# A helical minibinder against the isopropylmalate dehydratase small subunit

A leucine on one of the target's helices sat at the centre of this site, with binder side chains gathered around it. The target was the small subunit of a bacterial 3-isopropylmalate dehydratase, and the binder was a 72-residue helical miniprotein. All structures were computed, and every binding outcome was inferred from them rather than measured.

Target sequence: MSVFRGIAHVYGDNIDTDRIIPGKYTKTLDAQTLAAHVLEDLDPNFASRVRPGDVFVAGYHFGAGSSREQAAIALKVAGISVVIARSFAGIFYRNAINIGLPLVEAPDHAILDGHCVWVDLEQGLVVDETSGCVYRSARMPPVMVAILRAGGLVNYLRQYGDYEMECAAT

Starting binder: MSKKERLIQKAEKFEEISKNFLPLFFYVIMNPEELDKLTLEEFREYMGDDELDEEDFEEFIELMRMFFELIQ

Modelled complex:
Amino acid sequence: MSVFRGIAHVYGDNIDTDRIIPGKYTKTLDAQTLAAHVLEDLDPNFASRVRPGDVFVAGYHFGAGSSREQAAIALKVAGISVVIARSFAGIFYRNAINIGLPLVEAPDHAILDGHCVWVDLEQGLVVDETSGCVYRSARMPPVMVAILRAGGLVNYLRQYGDYEMECAAT
Amino acid sequence: MSKKERLIQKAEKFEEISKNFLPLFFYVIMNPEELDKLTLEEFREYMGDDELDEEDFEEFIELMRMFFELIQ
């Protein structure tokens, strides 16, 4: 769940939500239809080329524009296991977490299209196996990993010790 | 009610209100200094609920502070 490996599909900067999934495919369409038309305006062959487990790679400000969960859904259902970008728009970041699409911010990456890329979210590592380059990313905080493993904040808190209650009882 | 029980109660409220709660919660964990800068308007936008009021916002702030105290 925190380690991913696949072929990189590389694009540039400032890919907004309309370029990820055109607005005409929103709200009234199912996830498979979204996946079939992902990046339709930017790269019409993307949806047919991508294979399950592949990695999406972008530059700065990925996912800017209107708040559309459909953009993250389209990428995930098309087969993208993780998105690496130099930076993300905050709205896209939140939408991707919400639907379980992992993201990695690697500001200095130099990944080329078609490279085999290995990602470890917990260690904050992005390895371009084709070039041999290693890029560092922000580590996912351990408490965040723990909350996700527990299945949510409420579940995490119920498993976490009640230090003040335990102290009061003794 | 214990601190843990109060924190769980608040978390249950916000998880029920909006699927966007957990992403916002994580954003604050990754950017703790942003909590002091967050506005009610931004809170509404992040949560996707224009009907959230100042009391809800203050409760969210308290949840975050209680959580930071718990894990520190």

That leucine was the target's L153. The binder's first helix lay along target L153, V154, L157 and R158, and its second reached from target R94 and I97 across to M144, I147 and L148. Its fifth helix added F67 against target L153 and L157. Each step was compared with the reference, meaning the best design up to that point.

## 1. I29→K

Binder I29, on helix 2, only grazed target V143. The mutant's predicted binding was diminished, and the starting design remained the reference. The complex could not be placed reliably, but a charge probably sat badly beside this nonpolar part of the target.

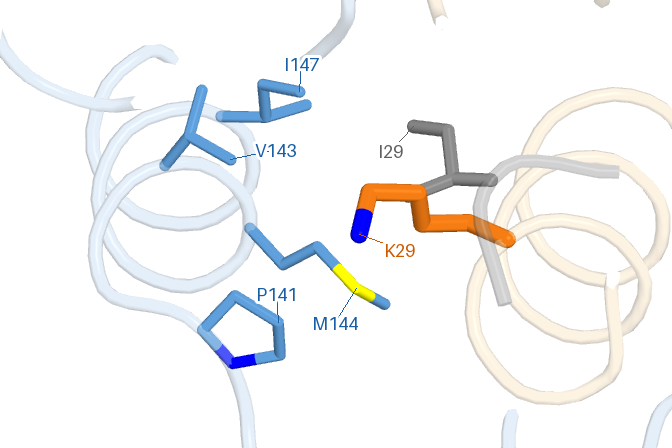
I29→K near target P141, V143, M144 and I147, with the old side chain gray, the new one orange and target residues blue. The close-ups each come from a single predicted structure, whose polar contacts are dashed; only those that persist from model to model count as bonds in the text.

## 2. M30→W

Binder M30 rested against target P141 and M144. Swapping in tryptophan left an equally good binder in the prediction, so it was not kept. The ring also reached target Y93, R139 and M140. Elsewhere, binder K4 gained a hydrogen bond to the target's L157 backbone, while binder E15 lost its bond to that of L153. A broader footprint did not by itself make a better design.

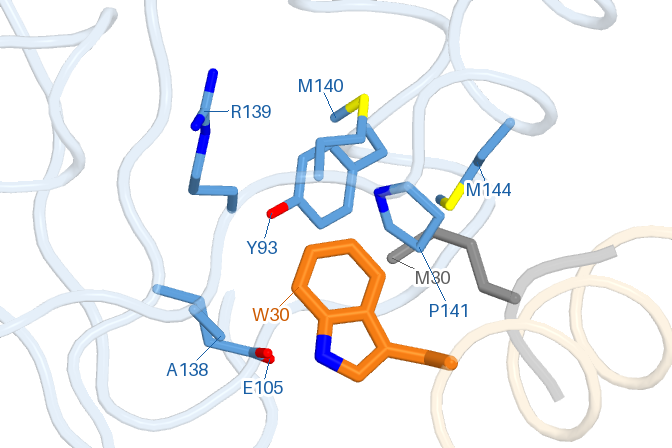
M30→W among target Y93, R139, M140, P141 and M144.

## 3. K3→S

Binder K3, early in helix 1, had no lasting contact with the target. Predicted affinity did not depart from the reference, which stayed in place. Serine made no steady contact either, so there was probably little to gain or lose.

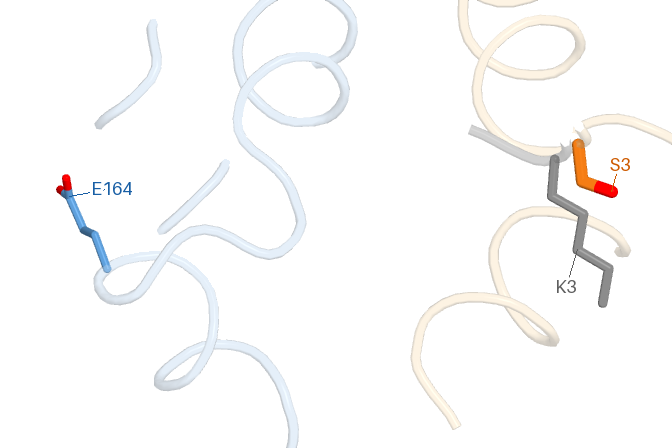
K3→S with target E164.

## 4. S2→T

Binder S2 lay in the N-terminal loop without a steady partner on the target. The model gave essentially unaltered binding, and the mutation was set aside. Threonine, which adds only a methyl group, was just as uninvolved.

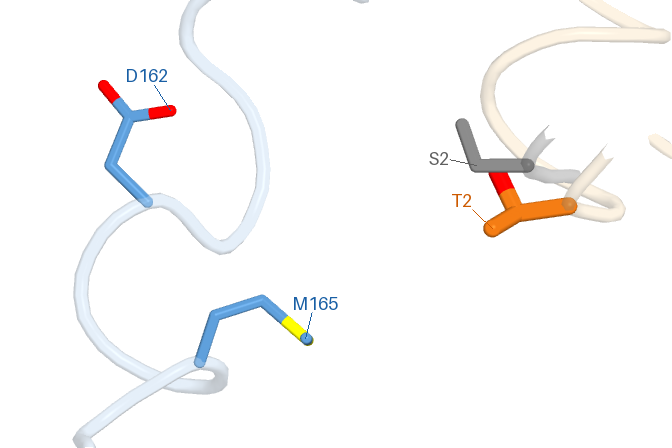
S2→T with target D162 and M165.

## 5. F21→V/L22→K

On binder helix 2, F21 leaned on target L153, and L22 brushed target I147 and L153. The double mutant's predicted binding was preserved, leaving the reference unchanged.

V21 made no steady contact, while K22 lay against target N98. Binder M30 picked up target M140, but binder A11 and E15 let go of L153, and binder F25 of I147. These gains and losses may have offset one another.

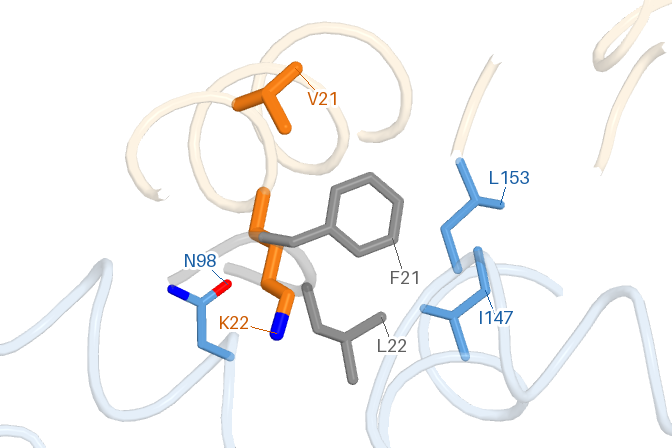
F21→V/L22→K with target N98, I147 and L153.

## 6. L22→K

Here binder L22, with its light touch on target I147 and L153, was replaced while F21 stayed. Lysine alone left a weaker predicted binder and was dropped. No dependable pose emerged. Since the same lysine was tolerated beside V21, its cost seemed to depend on its neighbour; perhaps the smaller valine gave it room to reach the target's polar N98.

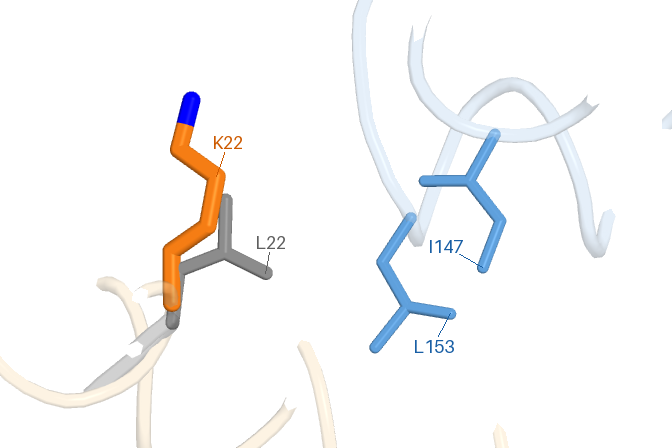
L22→K beside target I147 and L153.

## 7. K19→N/L70→I

Binder K19, in a loop, formed a salt bridge with target E69 and touched N98. Binder L70 lay against target Y160 and hydrogen-bonded to it through its own backbone. Computed affinity stayed level with the reference, and the pair was not carried forward.

N19 only skimmed target N98, and I70 moved to target M165. Binder Y27 met target Y93 and binder K4 bonded to the L157 backbone, while some packing on target I147, Y156 and R158 went. The salt bridge appeared dispensable, at least in this combination.

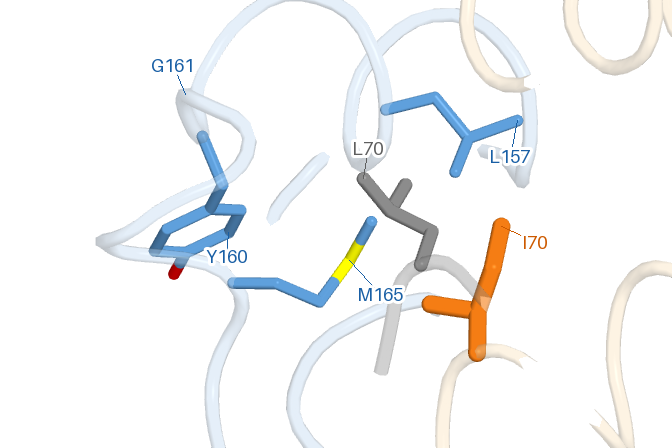
L70→I with target L157, Y160, G161 and M165.

## 8. S2→H/L7→W

Binder S2 had no regular contact, whereas binder L7 sat against target L157. The model returned impaired binding, and neither mutation was kept. There was no trustworthy pose to inspect. Crowding of L157 by tryptophan was a plausible cause, though neither mutation was tested alone.

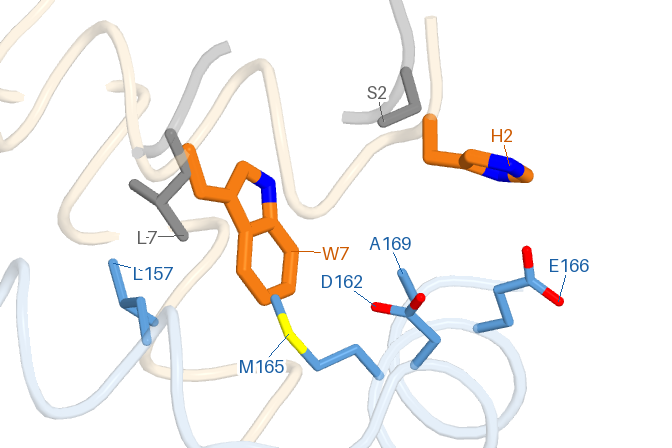
S2→H/L7→W with target L157, D162, M165, E166 and A169.

## 9. E12→Y

Binder E12 lay on target V154 and formed a salt bridge with R158. The mutant held its predicted binding, and the reference stood. Tyrosine gave up the salt bridge and scarcely reached V154. That ion pair was probably worth little, as is common where water competes for the charges.

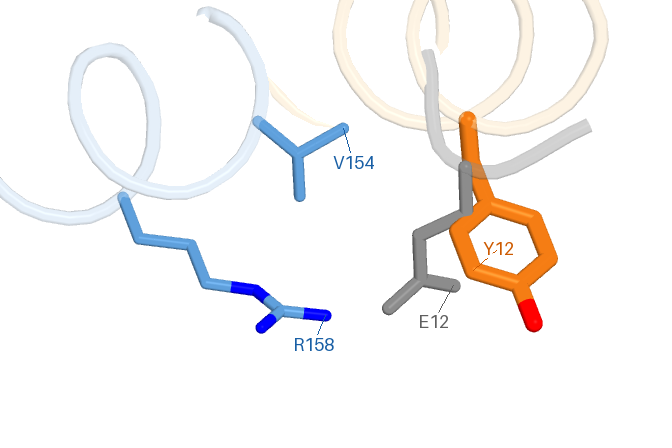
E12→Y beside target V154 and R158.

## 10. K3→A

This step returned to binder K3, which had no steady target partner. With alanine swapped in, the design was predicted to bind equally well, and lysine was retained. Alanine stayed out of the interface as serine had, suggesting that the charge here mattered little.

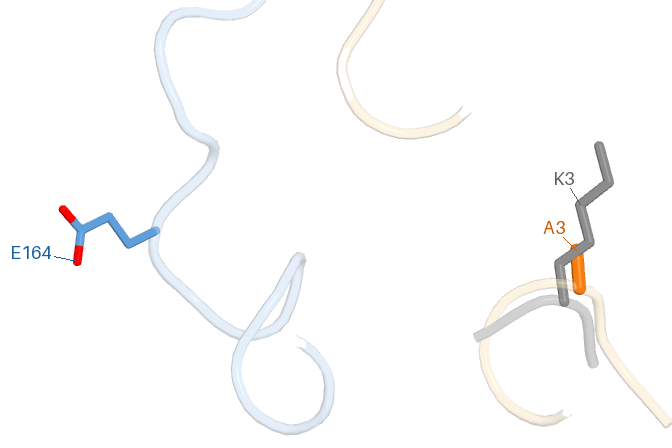
K3→A with target E164.

## 11. L7→P

Binder L7 met target L157 from within helix 1. Predicted affinity declined from the reference, so leucine stayed. The complex was too uncertain to read. Proline lacks the amide hydrogen that a helix needs, and probably disturbed this one while also removing the leucine's contact.

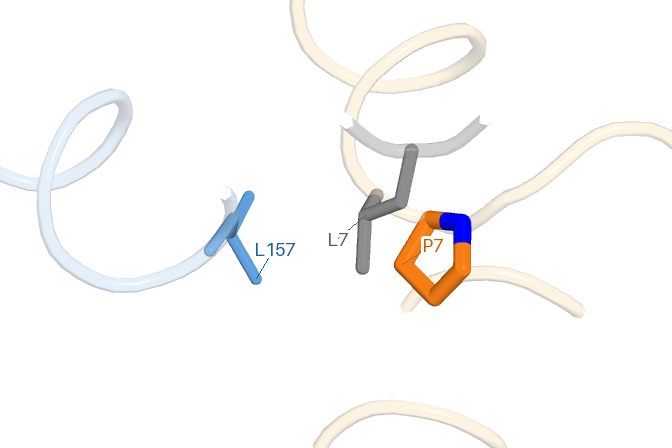
L7→P beside target L157.

## 12. I8→F/F26→W

Binder I8 touched target L157 and R158, and binder F26 nestled among target I97, M144, I147 and L148. Modelled binding was impaired, and the pair was discarded. No convincing pose was obtained. Both mutations enlarged side chains already in contact, so either could have overfilled its space.

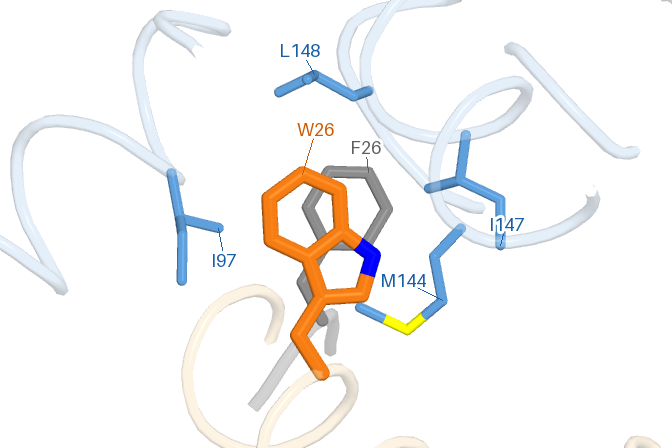
F26→W among target I97, M144, I147 and L148.

## 13. K4→R

Binder K4 hydrogen-bonded to the target backbone at R158 and Y160 and lay against R158 and D162. Predicted binding was preserved in the mutant, which was not adopted. Arginine bonded to the target's L157 backbone instead, touched G161 and formed a salt bridge with D162. It apparently traded one set of polar contacts for another of similar worth.

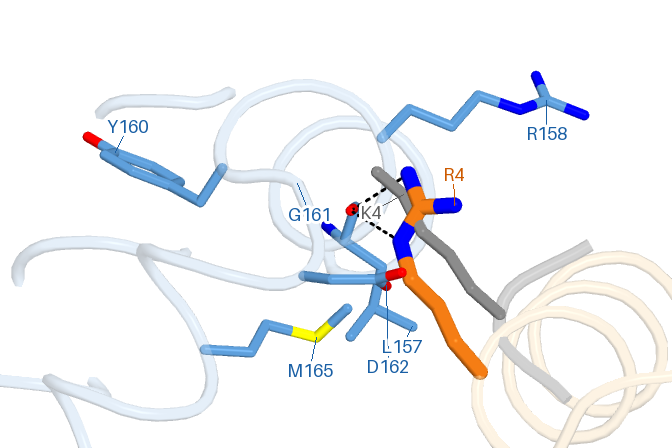
K4→R with target L157, R158, Y160, G161 and D162.

## 14. Y46→R

Binder Y46, on helix 4, rested on target R94. Swapping in arginine gave a stronger predicted binder, which became the reference.

R46 itself had no steady target contact. However, the backbone of binder K19 gained a hydrogen bond to target N98 and binder L22 settled on target I97, while binder F25 lost target I147. Removing the tyrosine may have let the start of helix 2 seat better.

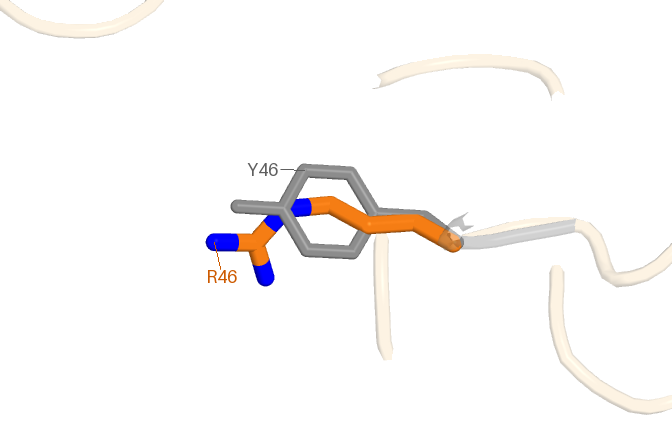
Y46→R, with the old binder laid onto the new pose and no target residue close enough to draw.

## 15. A11→W

Binder A11 sat directly against target L153. Predicted affinity fell far below the new reference, and alanine was kept. The binder could not be positioned with confidence. Most likely helix 1 approached L153 so closely that a methyl group fitted where an indole ring could not.

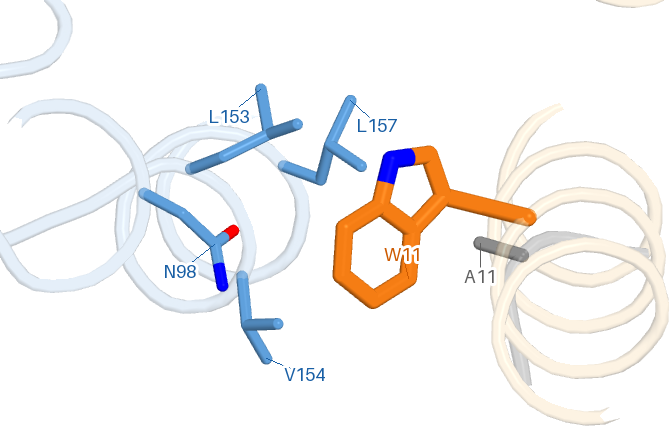
A11→W with target N98, L153, V154 and L157.

## 16. L24→F

Binder L24, on helix 2, made no sustained contact with the target. The model showed improved binding, and F24 joined R46 in the reference.

Phenylalanine also stayed off the target. The salt bridge from binder K19 to target E69, seen in the starting design, showed up again, and binder P23 lost target N98. The contacts did not clearly explain the gain, though altered packing within the binder was a possibility.

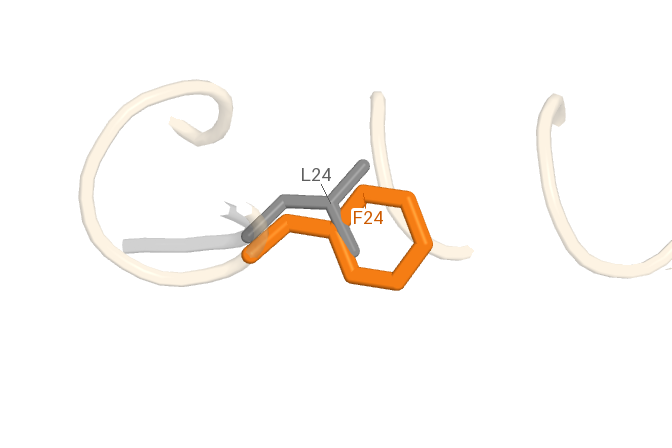
L24→F, with no target residue near enough to draw.

## 17. K4→Q/F26→I

In this reference, binder K4 lay on target R158 and bonded to the Y160 backbone, and binder F26 still sat among target I97, M144, I147 and L148. The mutant's predicted binding was greatly diminished, and both mutations were dropped.

Q4 bonded to the target's L157 backbone, while I26 kept only M144. Binder L22 also lost target I147, and binder P23 lost target I97. An underfilled hydrophobic patch seemed the likelier cause, since position 4 had tolerated arginine. Arginine had kept the positive charge, however, so glutamine could have contributed.

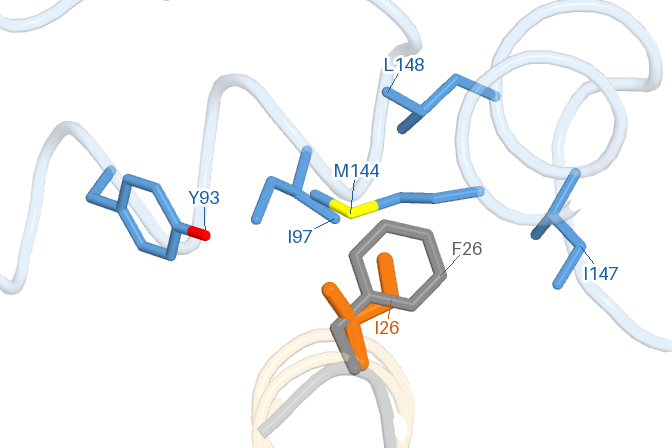
F26→I among target Y93, I97, M144, I147 and L148.

## 18. E15→D/F25→M

Binder E15 hydrogen-bonded to the target backbone at L153 and V154 and lay against V154, while binder F25 touched L153. Swapping in the pair produced a stronger predicted binder, and both mutations entered the reference.

The shorter D15 lost those hydrogen bonds and only grazed V154, whereas M25 stayed on L153. Binder I29 gained target P141, and binder F67 gained target I147. Closer nonpolar packing may have outweighed the lost bonds, but the effects of the two mutations could not be separated.

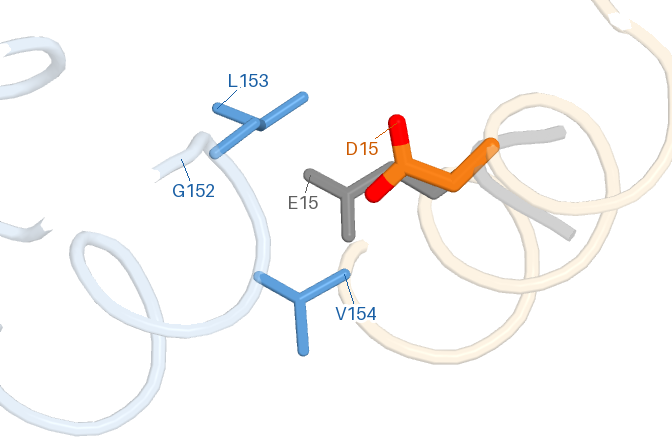
E15→D beside target G152, L153 and V154.

## The best design

The best design carried E15→D/L24→F/F25→M/Y46→R. Its predicted binding was far better than that of the start, and its interface was modelled with confidence.

Final binder: MSKKERLIQKAEKFDEISKNFLPFMFYVIMNPEELDKLTLEEFRERMGDDELDEEDFEEFIELMRMFFELIQ

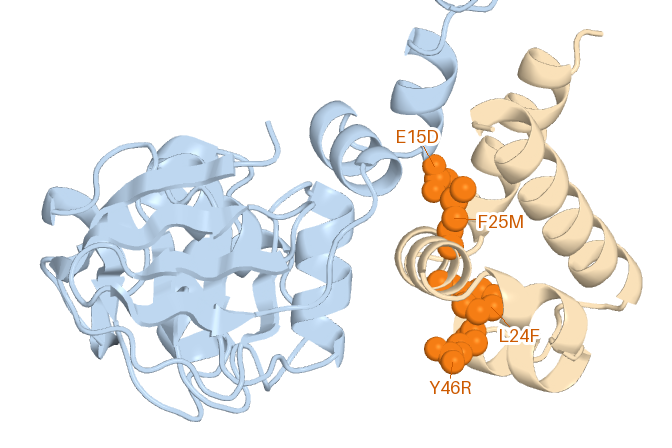
The whole final complex, with the target pale blue, the binder pale orange and side chains that differ from the start as orange spheres.

## What this target wants from a binder

The predictions favored a closely fitted nonpolar interface. On binder helix 1, that meant a small A11 against target L153 and aliphatic L7 and I8 against L157. On helix 2, it meant phenylalanine at 26 among target I97, M144, I147 and L148, flanked by binder L22, P23, I29 and M30. Binder F21, M25 and F67 completed the cover over target L153.

Polar contacts at the rim were more negotiable. Binder position 4 took lysine or arginine, and the salt bridges from binder E12 and K19 were lost in separate variants without a net predicted cost. The favored combination paired D15 with M25 and included R46 and F24, neither of which steadily touched the target, so positions outside the interface deserved attention too. Binder positions 2 and 3 were indifferent to the small residues tried.

The predictions argued against bulk at binder position 11, proline at 7, lysine at 29, and lysine at 22 while F21 remained. Tryptophan at 7, phenylalanine at 8, and tryptophan or isoleucine at 26 also looked best avoided, although each was seen only alongside another mutation.